The target was a glutaredoxin family protein from the Bacteroidota/Chlorobiota group, possibly a single domain of it: MFARFFRRRAKPAITMIFLSKEDCHLCDVALEAVEQARRKYPFNLEIIKIQQGDEWWERYWDKIPVGLIDGAMIFKYRIEAEELVRKVKSRSQNLTS

The starting binder was an antibody Fv, with heavy chain HC and light chain LC, each numbered sequentially from its first residue: VH: QVQLVQSGAEVKKPGSSVKVSCKASGGDADVNGISWVRQAPGQGLEWMGWISAIKGKTNYAQKFQGRVIITADESSNTAYMELNSLKSEDTAVYYCAKLSNEEVLVGGGPGYKQSLIWGQGTMVTVSS VL: DIVLTQTPLSLPVSLGDQASISCRSSQSLVAKNGNNYLHWYLQKPGQSPKLLIYKASNRDSGVPDRFSGSGSGTDFTLKISRVEAEDLGVYFCSQDYNISAITFGAGTKLELK

This is the structural model for those sequences.
Amino acid sequence: MFARFFRRRAKPAITMIFLSKEDCHLCDVALEAVEQARRKYPFNLEIIKIQQGDEWWERYWDKIPVGLIDGAMIFKYRIEAEELVRKVKSRSQNLTS
Amino acid sequence: QVQLVQSGAEVKKPGSSVKVSCKASGGDADVNGISWVRQAPGQGLEWMGWISAIKGKTNYAQKFQGRVIITADESSNTAYMELNSLKSEDTAVYYCAKLSNEEVLVGGGPGYKQSLIWGQGTMVTVSS
Amino acid sequence: DIVLTQTPLSLPVSLGDQASISCRSSQSLVAKNGNNYLHWYLQKPGQSPKLLIYKASNRDSGVPDRFSGSGSGTDFTLKISRVEAEDLGVYFCSQDYNISAITFGAGTKLELK
Repeated sequence: MFARFFRRRAKPAITMIFLSKEDCHLCDVALEAVEQARRKYPFNLEIIKIQQGDEWWERYWDKIPVGLIDGAMIFKYRIEAEELVRKVKSRSQNLTS
Repeated sequence: QVQLVQSGAEVKKPGSSVKVSCKASGGDADVNGISWVRQAPGQGLEWMGWISAIKGKTNYAQKFQGRVIITADESSNTAYMELNSLKSEDTAVYYCAKLSNEEVLVGGGPGYKQSLIWGQGTMVTVSS
Repeated sequence: DIVLTQTPLSLPVSLGDQASISCRSSQSLVAKNGNNYLHWYLQKPGQSPKLLIYKASNRDSGVPDRFSGSGSGTDFTLKISRVEAEDLGVYFCSQDYNISAITFGAGTKLELK
């Protein structure tokens, strides 16, 4: 029982920031692919709707939807679930010491 | 840095059409948000329209609605502007332009410069 | 479309003069963060326009201190404190508050008397 708790704490959790906006069909399609990827290989998801004039908008307005992990752009515009699983697995290996 | 390279000058007869190309290259170049702007000799800049091939959207100035067709090929990073039923007053330099946002250092933190990246221009002459 | 009205359309000067160019927008160009999406360009004969001032008041890299931009919302001004020969050309304002319909002022020709 106690060994199980320590093993869970040894691997850092991956969180994706998904940058989105209102009335965005590409965002809806990409988000569905992200959720499919999460069902196959779990990672945390934080969805942010950006607005004109904020810092997220200033950097990413022309790239929405965007998936970021640790500030690195994993995809822009479109993503397929299987491709995303591969990318998240690769980054999970890089986070493991 | 993003660069826009346009096709060469053209001489056309009234009633014909012209199609100008604009290839985006370098940096994080794509054809998401290419504007077309023309300038008649001795005149100001006139916005004609805009395209995002990524989003499958176009927007045309009312003056050019029905005469201009703006397209793009995402795979080649190239946008196109076709102007039909040419008249002598269509004689102008035609520019493609892309809105760019670049990170710059402002007061010890990141800021963002926002500006147009311009192609070199394409002279289109319409004469009998 | 957002209409930009530039005045004057022609501005004859002597070298060393101060020059002032106005741009008025048909609607506000300020976003919630306080940024104004109005920019100033200089175009010389046979060349593409070159950025001078972005977001109303920020000089682009390499632009001399004699250029300054001011204003907010609908009324904007470009000033040149001491005109030099290299400053001659056509100045225009541009807005990208609407990124899918970027519009321009008619231009102000800065020329020698």

All structures here are models, and every change in binding rank is a computational prediction, not an experimental observation.

The first mutant combined A to Q at HC position 53, in CDR-H2, with K to L at LC position 32, in CDR-L1. It ranked worse, and the best design so far was unchanged. HC A53 had only grazed target R78, and LC K32 had made slight contact with Q51, Q52 and D54. Neither replacement side chain could be placed reliably by the model. Exchanging a charged lysine for a greasy leucine near the acidic D54 may have been unfavorable, but the two mutations were not separated.

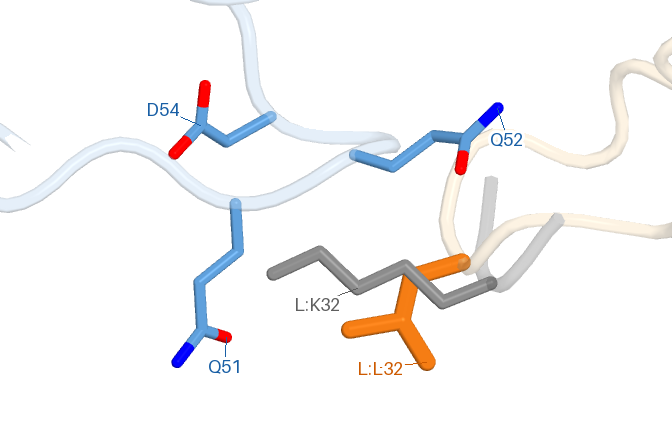
LC K32L, with the old side chain in gray, the new one in orange and target residues Q51, Q52 and D54 in blue. Each close-up shows one of several predicted models, with close polar atoms joined by dashes; some don't hold up in repeat predictions, and the text doesn't count them.

The next mutant carried E to D at HC position 102, in CDR-H3. It ranked better and became the best design so far. Neither the glutamate nor the aspartate held a lasting contact with the target. The mutation kept the negative charge and shortened the side chain, but the contacts do not explain the gain.

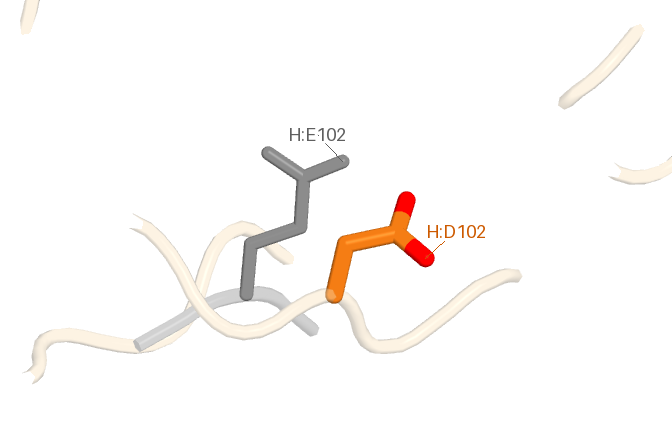
HC E102D, with no target residue close enough to be drawn.

Y to F at LC position 97, in CDR-L3, was tested alone. This mutant ranked about the same, so the mutation was not kept. Y97 had lain against target Q52; F97 did likewise, and its backbone also hydrogen-bonded to Q52. Elsewhere, HC D30 lost its packing against Y77. The even result suggests that the tyrosine hydroxyl contributed little here, while the aromatic ring was enough to cover Q52.

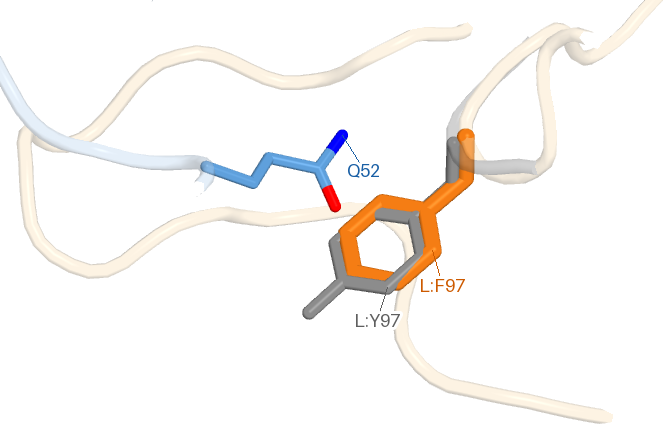
LC Y97F beside target residue Q52.

Two light-chain mutations came together next: Y to F at position 37, in CDR-L1, and D to N at position 96, in CDR-L3. The mutant ranked worse and was set aside. Y37 had packed against target Q52 and hydrogen-bonded to E58, whereas F37 had no dependable modelled position. Phenylalanine lacks the hydroxyl needed for that hydrogen bond, a likely part of the loss. D96 had no steady target contact, and N96 was also poorly placed, so its share remains unknown.

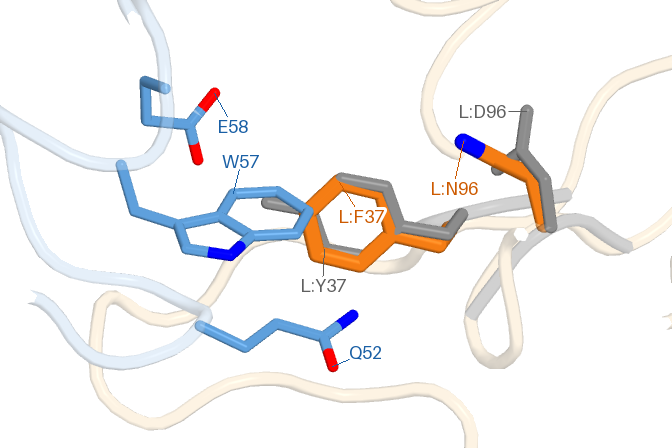
LC Y37F and D96N, with target residues Q52, W57 and E58.

LC position 97 was then changed from Y to H. The mutant ranked worse, leaving the best design so far in place. The histidine made only marginal contact with Q52, where the tyrosine had packed firmly. LC A31 moved into contact with Q52, but this did not restore the rank. The smaller, more polar ring probably covered Q52 less well.

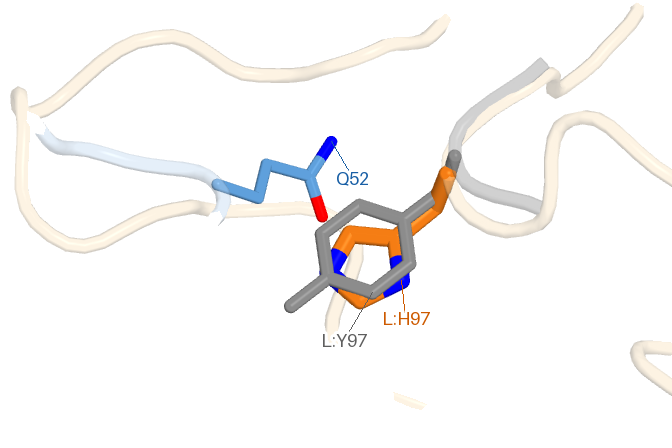
LC Y97H beside target residue Q52.

The following mutant paired K to H at HC position 55, in CDR-H2, with D to T at LC position 96, in CDR-L3. It ranked far better, and both mutations were carried forward. HC K55 had sat near target K21, positive charge facing positive charge. H55 instead packed against L26, and its side chain hydrogen-bonded to the backbone of I64. LC T96 added only a faint contact with Q52. Nearby, HC K57 gained a hydrogen bond to the backbone of D23 and HC N101 one to W61, while HC Q114 lost its contacts with W61. Relief of charge repulsion at position 55 is a plausible reason for the large gain, though the pair was never split.

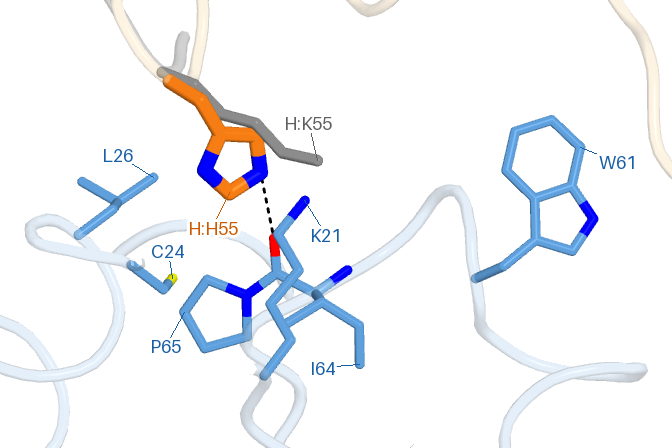
HC K55H, with target residues K21, C24, L26, W61, I64 and P65.

N to H at HC position 101, in CDR-H3, gave a mutant that ranked worse and was not kept. N101 had hydrogen-bonded to the backbone of both E58 and R59, as well as to W61, against which it also packed. H101 kept all of these except the bond to R59. That missing bond may account for the drop, with the bulkier ring fitting less well into the same space.

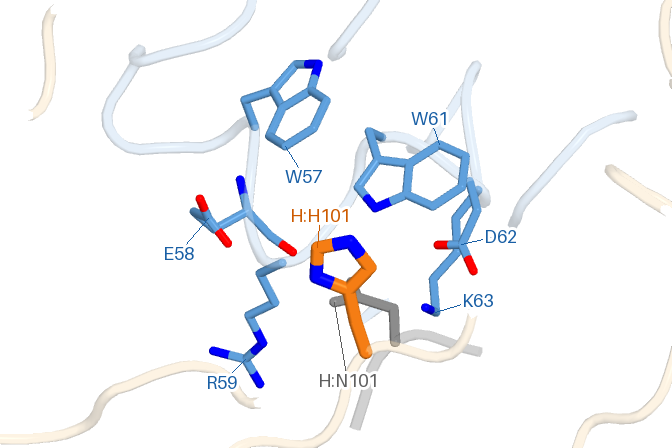
HC N101H, with target residues E58, R59 and W61 among those drawn.

The next mutant joined D to R at HC position 30, in CDR-H1, with K to Q at LC position 32, in CDR-L1. It ranked far worse and was dropped. HC D30 had formed a salt bridge with target K76 and a hydrogen bond to Y77. R30 still packed against Y77 but lost both, and its positive charge now sat close to that of R78. LC K32 had packed on G53, and Q32 held no steady contact. HC N101 also lost hydrogen bonds to R59 and W61. Reversing the charge beside a basic patch was probably harmful, although the light-chain change may have added to the loss.

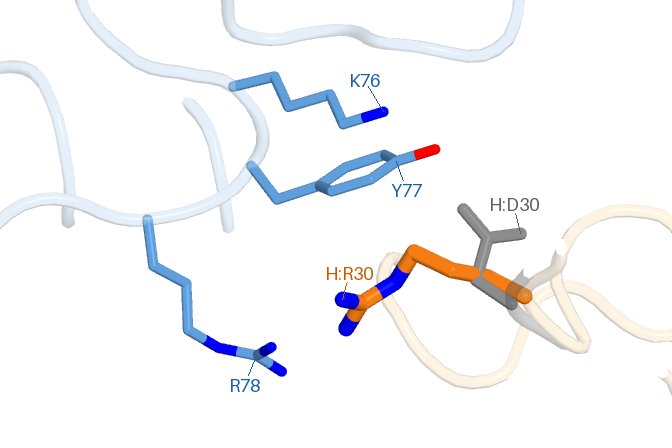
HC D30R, with target residues K76, Y77 and R78.

H to I at HC position 55 was combined with I to W at LC position 99, in CDR-L3. This mutant also ranked far worse, so H55 and I99 stayed. HC I55 only brushed L26 and, having no polar side-chain group, could not replace the hydrogen bond to the backbone of I64. LC W99 still packed against W61, as I99 had. HC K57 lost its bond to D23, and HC N101 lost those to R59 and W61. The loss of polarity at position 55 fits the result, but the tryptophan cannot be cleared of blame.

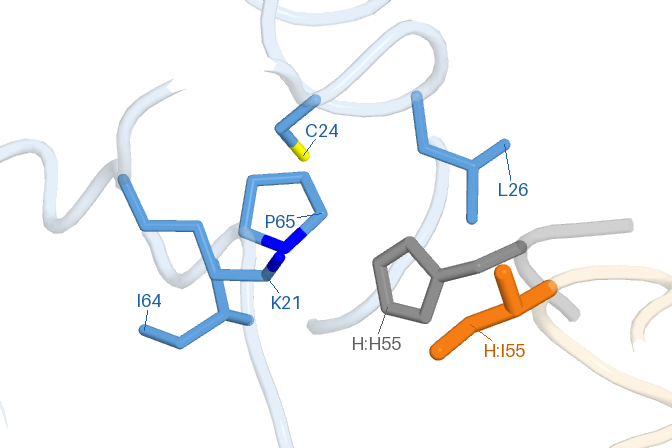
HC H55I, with target residues K21, C24, L26, I64 and P65.

The next mutant had N to Y at HC position 32, in CDR-H1, and Y to Q at LC position 97. It ranked worse, and neither mutation was kept. HC N32 had hydrogen-bonded to Y77 and to the backbone of D62. Y32 packed more widely, on W61, D62 and Y77, and bonded to K21 and the backbone of W61, but it gave up both original bonds. HC D30 also lost its bond to Y77. LC Q97 hydrogen-bonded to Q52 without the earlier packing. Broader contact evidently did not compensate for these combined losses.

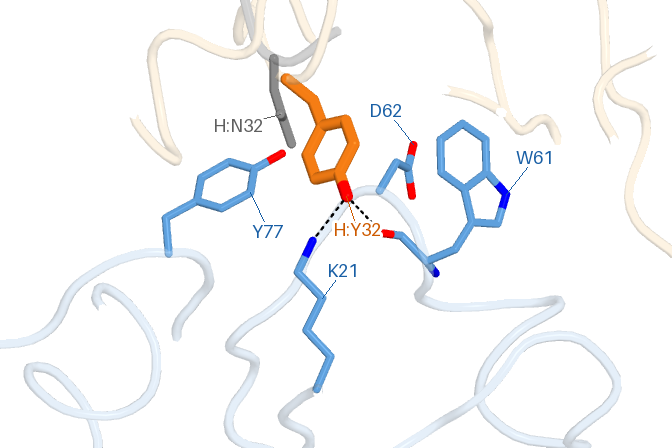
HC N32Y, with target residues K21, W61, D62 and Y77.

I to L at HC position 54, in CDR-H2, was tried alone. The mutant ranked worse, and I54 was retained. The leucine kept the packing on Y77 and added L26, yet neighboring contacts suffered: HC D30 lost its salt bridge with K76 and its packing on Y77, and HC N32 lost its bond to the backbone of D62. Even this change of shape between two greasy side chains of equal size seems to have disturbed CDR-H1.

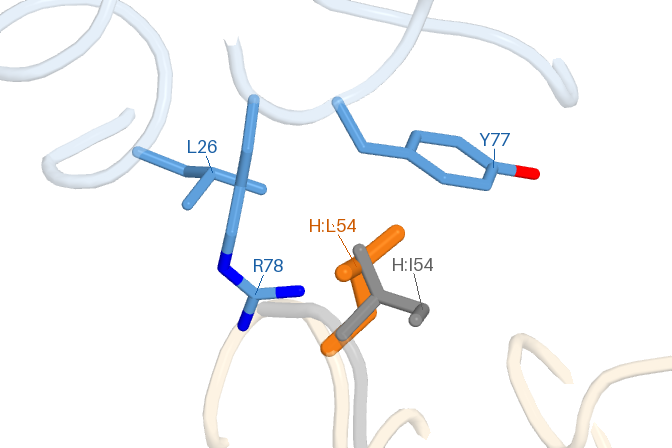
HC I54L, with target residues L26, Y77 and R78.

Two heavy-chain mutations followed together: G to N at position 33, in CDR-H1, and S to T at position 100, in CDR-H3. The mutant ranked better and became the best design so far. G33 had no steady target contact, and N33 came only lightly against W61 and D62. T100 touched W61 as slightly as S100 had. HC Q114 regained packing on W61, while HC N32 lost its packing on Y77. These small changes do not clearly explain the gain, nor show which mutation produced it.

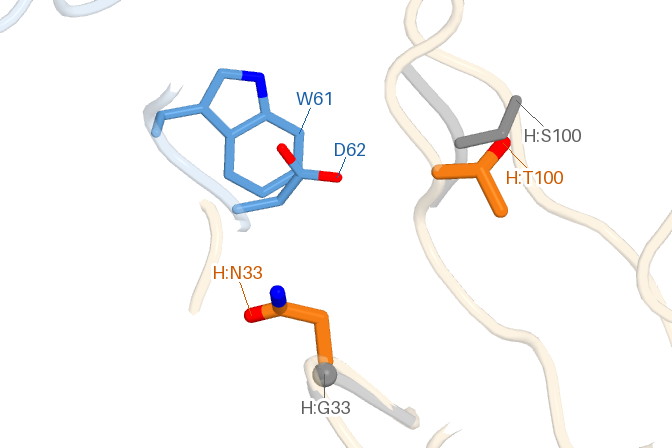
HC S100T and G33N, with target residues W61 and D62.

N to D at LC position 33, in CDR-L1, was paired with Y to I at LC position 97. The mutant ranked worse and was not adopted. N33 had hydrogen-bonded to target E58 and packed on G53. D33 stayed against G53, with a backbone-to-backbone hydrogen bond, but placed a negative charge near that of E58. I97 kept its backbone bond to Q52 and lost the side-chain packing. LC Y37 also lost its contacts with Q52 and E58, while HC Y112 gained a bond to R59. Repulsion from E58 is a likely contributor, though not an isolated one.

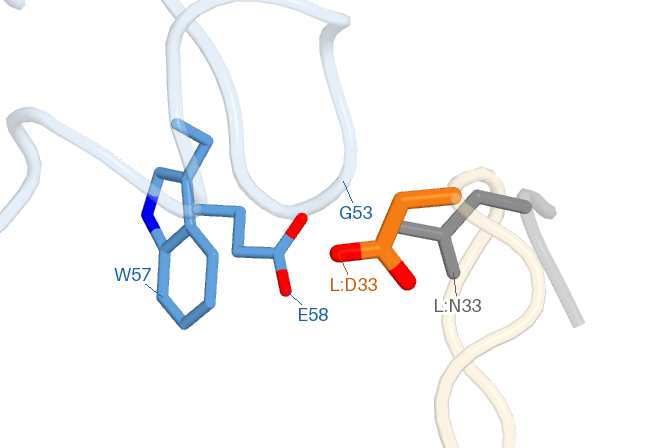
LC N33D, with target residues G53, W57 and E58.

LC position 97 was next changed from Y to R, alone. The mutant ranked about the same, and Y97 remained. R97 packed on Q52 as the tyrosine had, and its side chain hydrogen-bonded to Q52 in place of the earlier backbone bond. LC T96 added a backbone bond to the same residue. The long arginine side chain apparently covered Q52 about as well as the aromatic ring.

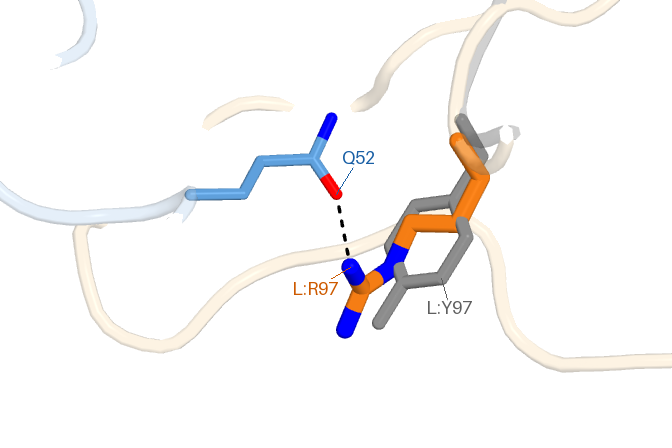
LC Y97R beside target residue Q52.

The last mutant combined H to Y at HC position 55 with Y to L at LC position 97. It ranked worse and was not carried forward. HC Y55 packed on K21, L26 and I64 and kept the hydrogen bond to the backbone of I64, so its own contacts do not explain the decline. LC L97 kept only its backbone bond to Q52, and LC Y37 lost packing on E58. The lost cover over Q52 may have mattered, but the effect of Y55 alone is unknown.

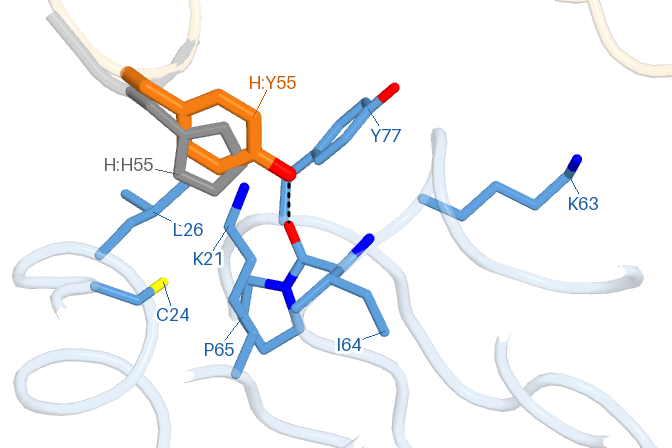
HC H55Y, with target residues K21, L26 and I64 among those drawn.

The overall best was therefore the mutant carrying HC G33N, K55H, S100T and E102D with LC D96T, which ranked far better than the starting design: VH: QVQLVQSGAEVKKPGSSVKVSCKASGGDADVNNISWVRQAPGQGLEWMGWISAIHGKTNYAQKFQGRVIITADESSNTAYMELNSLKSEDTAVYYCAKLTNDEVLVGGGPGYKQSLIWGQGTMVTVSS VL: DIVLTQTPLSLPVSLGDQASISCRSSQSLVAKNGNNYLHWYLQKPGQSPKLLIYKASNRDSGVPDRFSGSGSGTDFTLKISRVEAEDLGVYFCSQTYNISAITFGAGTKLELK

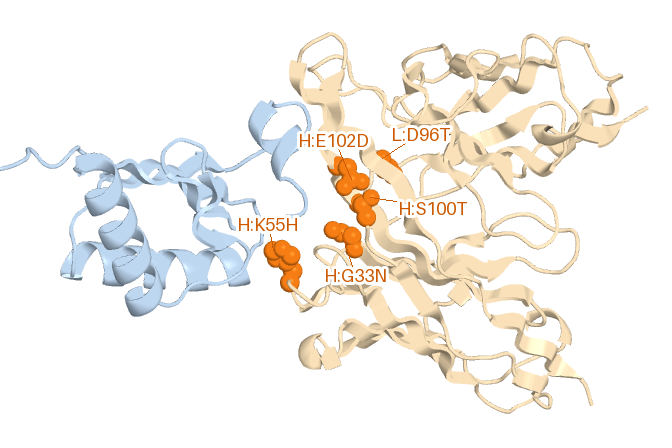
The whole final complex, with the target in pale blue, the binder in pale orange and the side chains that differ from the start as orange spheres.

The predictions favored a binder that matched its charges to two regions of the target. Around K76 and R78, they favored acidic side chains: HC D28 and E74 formed salt bridges there, and arginine at HC position 30 went with a large loss. Near E58, LC K55 supplied a positive charge, while LC N33 and Y37 offered neutral hydrogen-bonding groups; an added acid at LC position 33 is best avoided, though it was tested only in a pair.

At HC position 55, near K21 and L26, histidine was the best residue tried. Lysine brought like charges together and isoleucine lost the polar contact, but every comparison there included a second mutation. HC N32 and N101 suited compact side chains that hydrogen-bond to the target backbone, and HC I54 was preferable to leucine against Y77. W61 was covered by HC L99 and LC I99, a greasy surface worth preserving.

LC position 97 needed a side chain that lies across Q52. Tyrosine, phenylalanine and arginine served about equally, histidine did worse, and glutamine, isoleucine and leucine appeared only in pairs that ranked worse. Finally, the gains with HC E102D and with the G33N and S100T pair are worth keeping, but their contacts offer no general rule.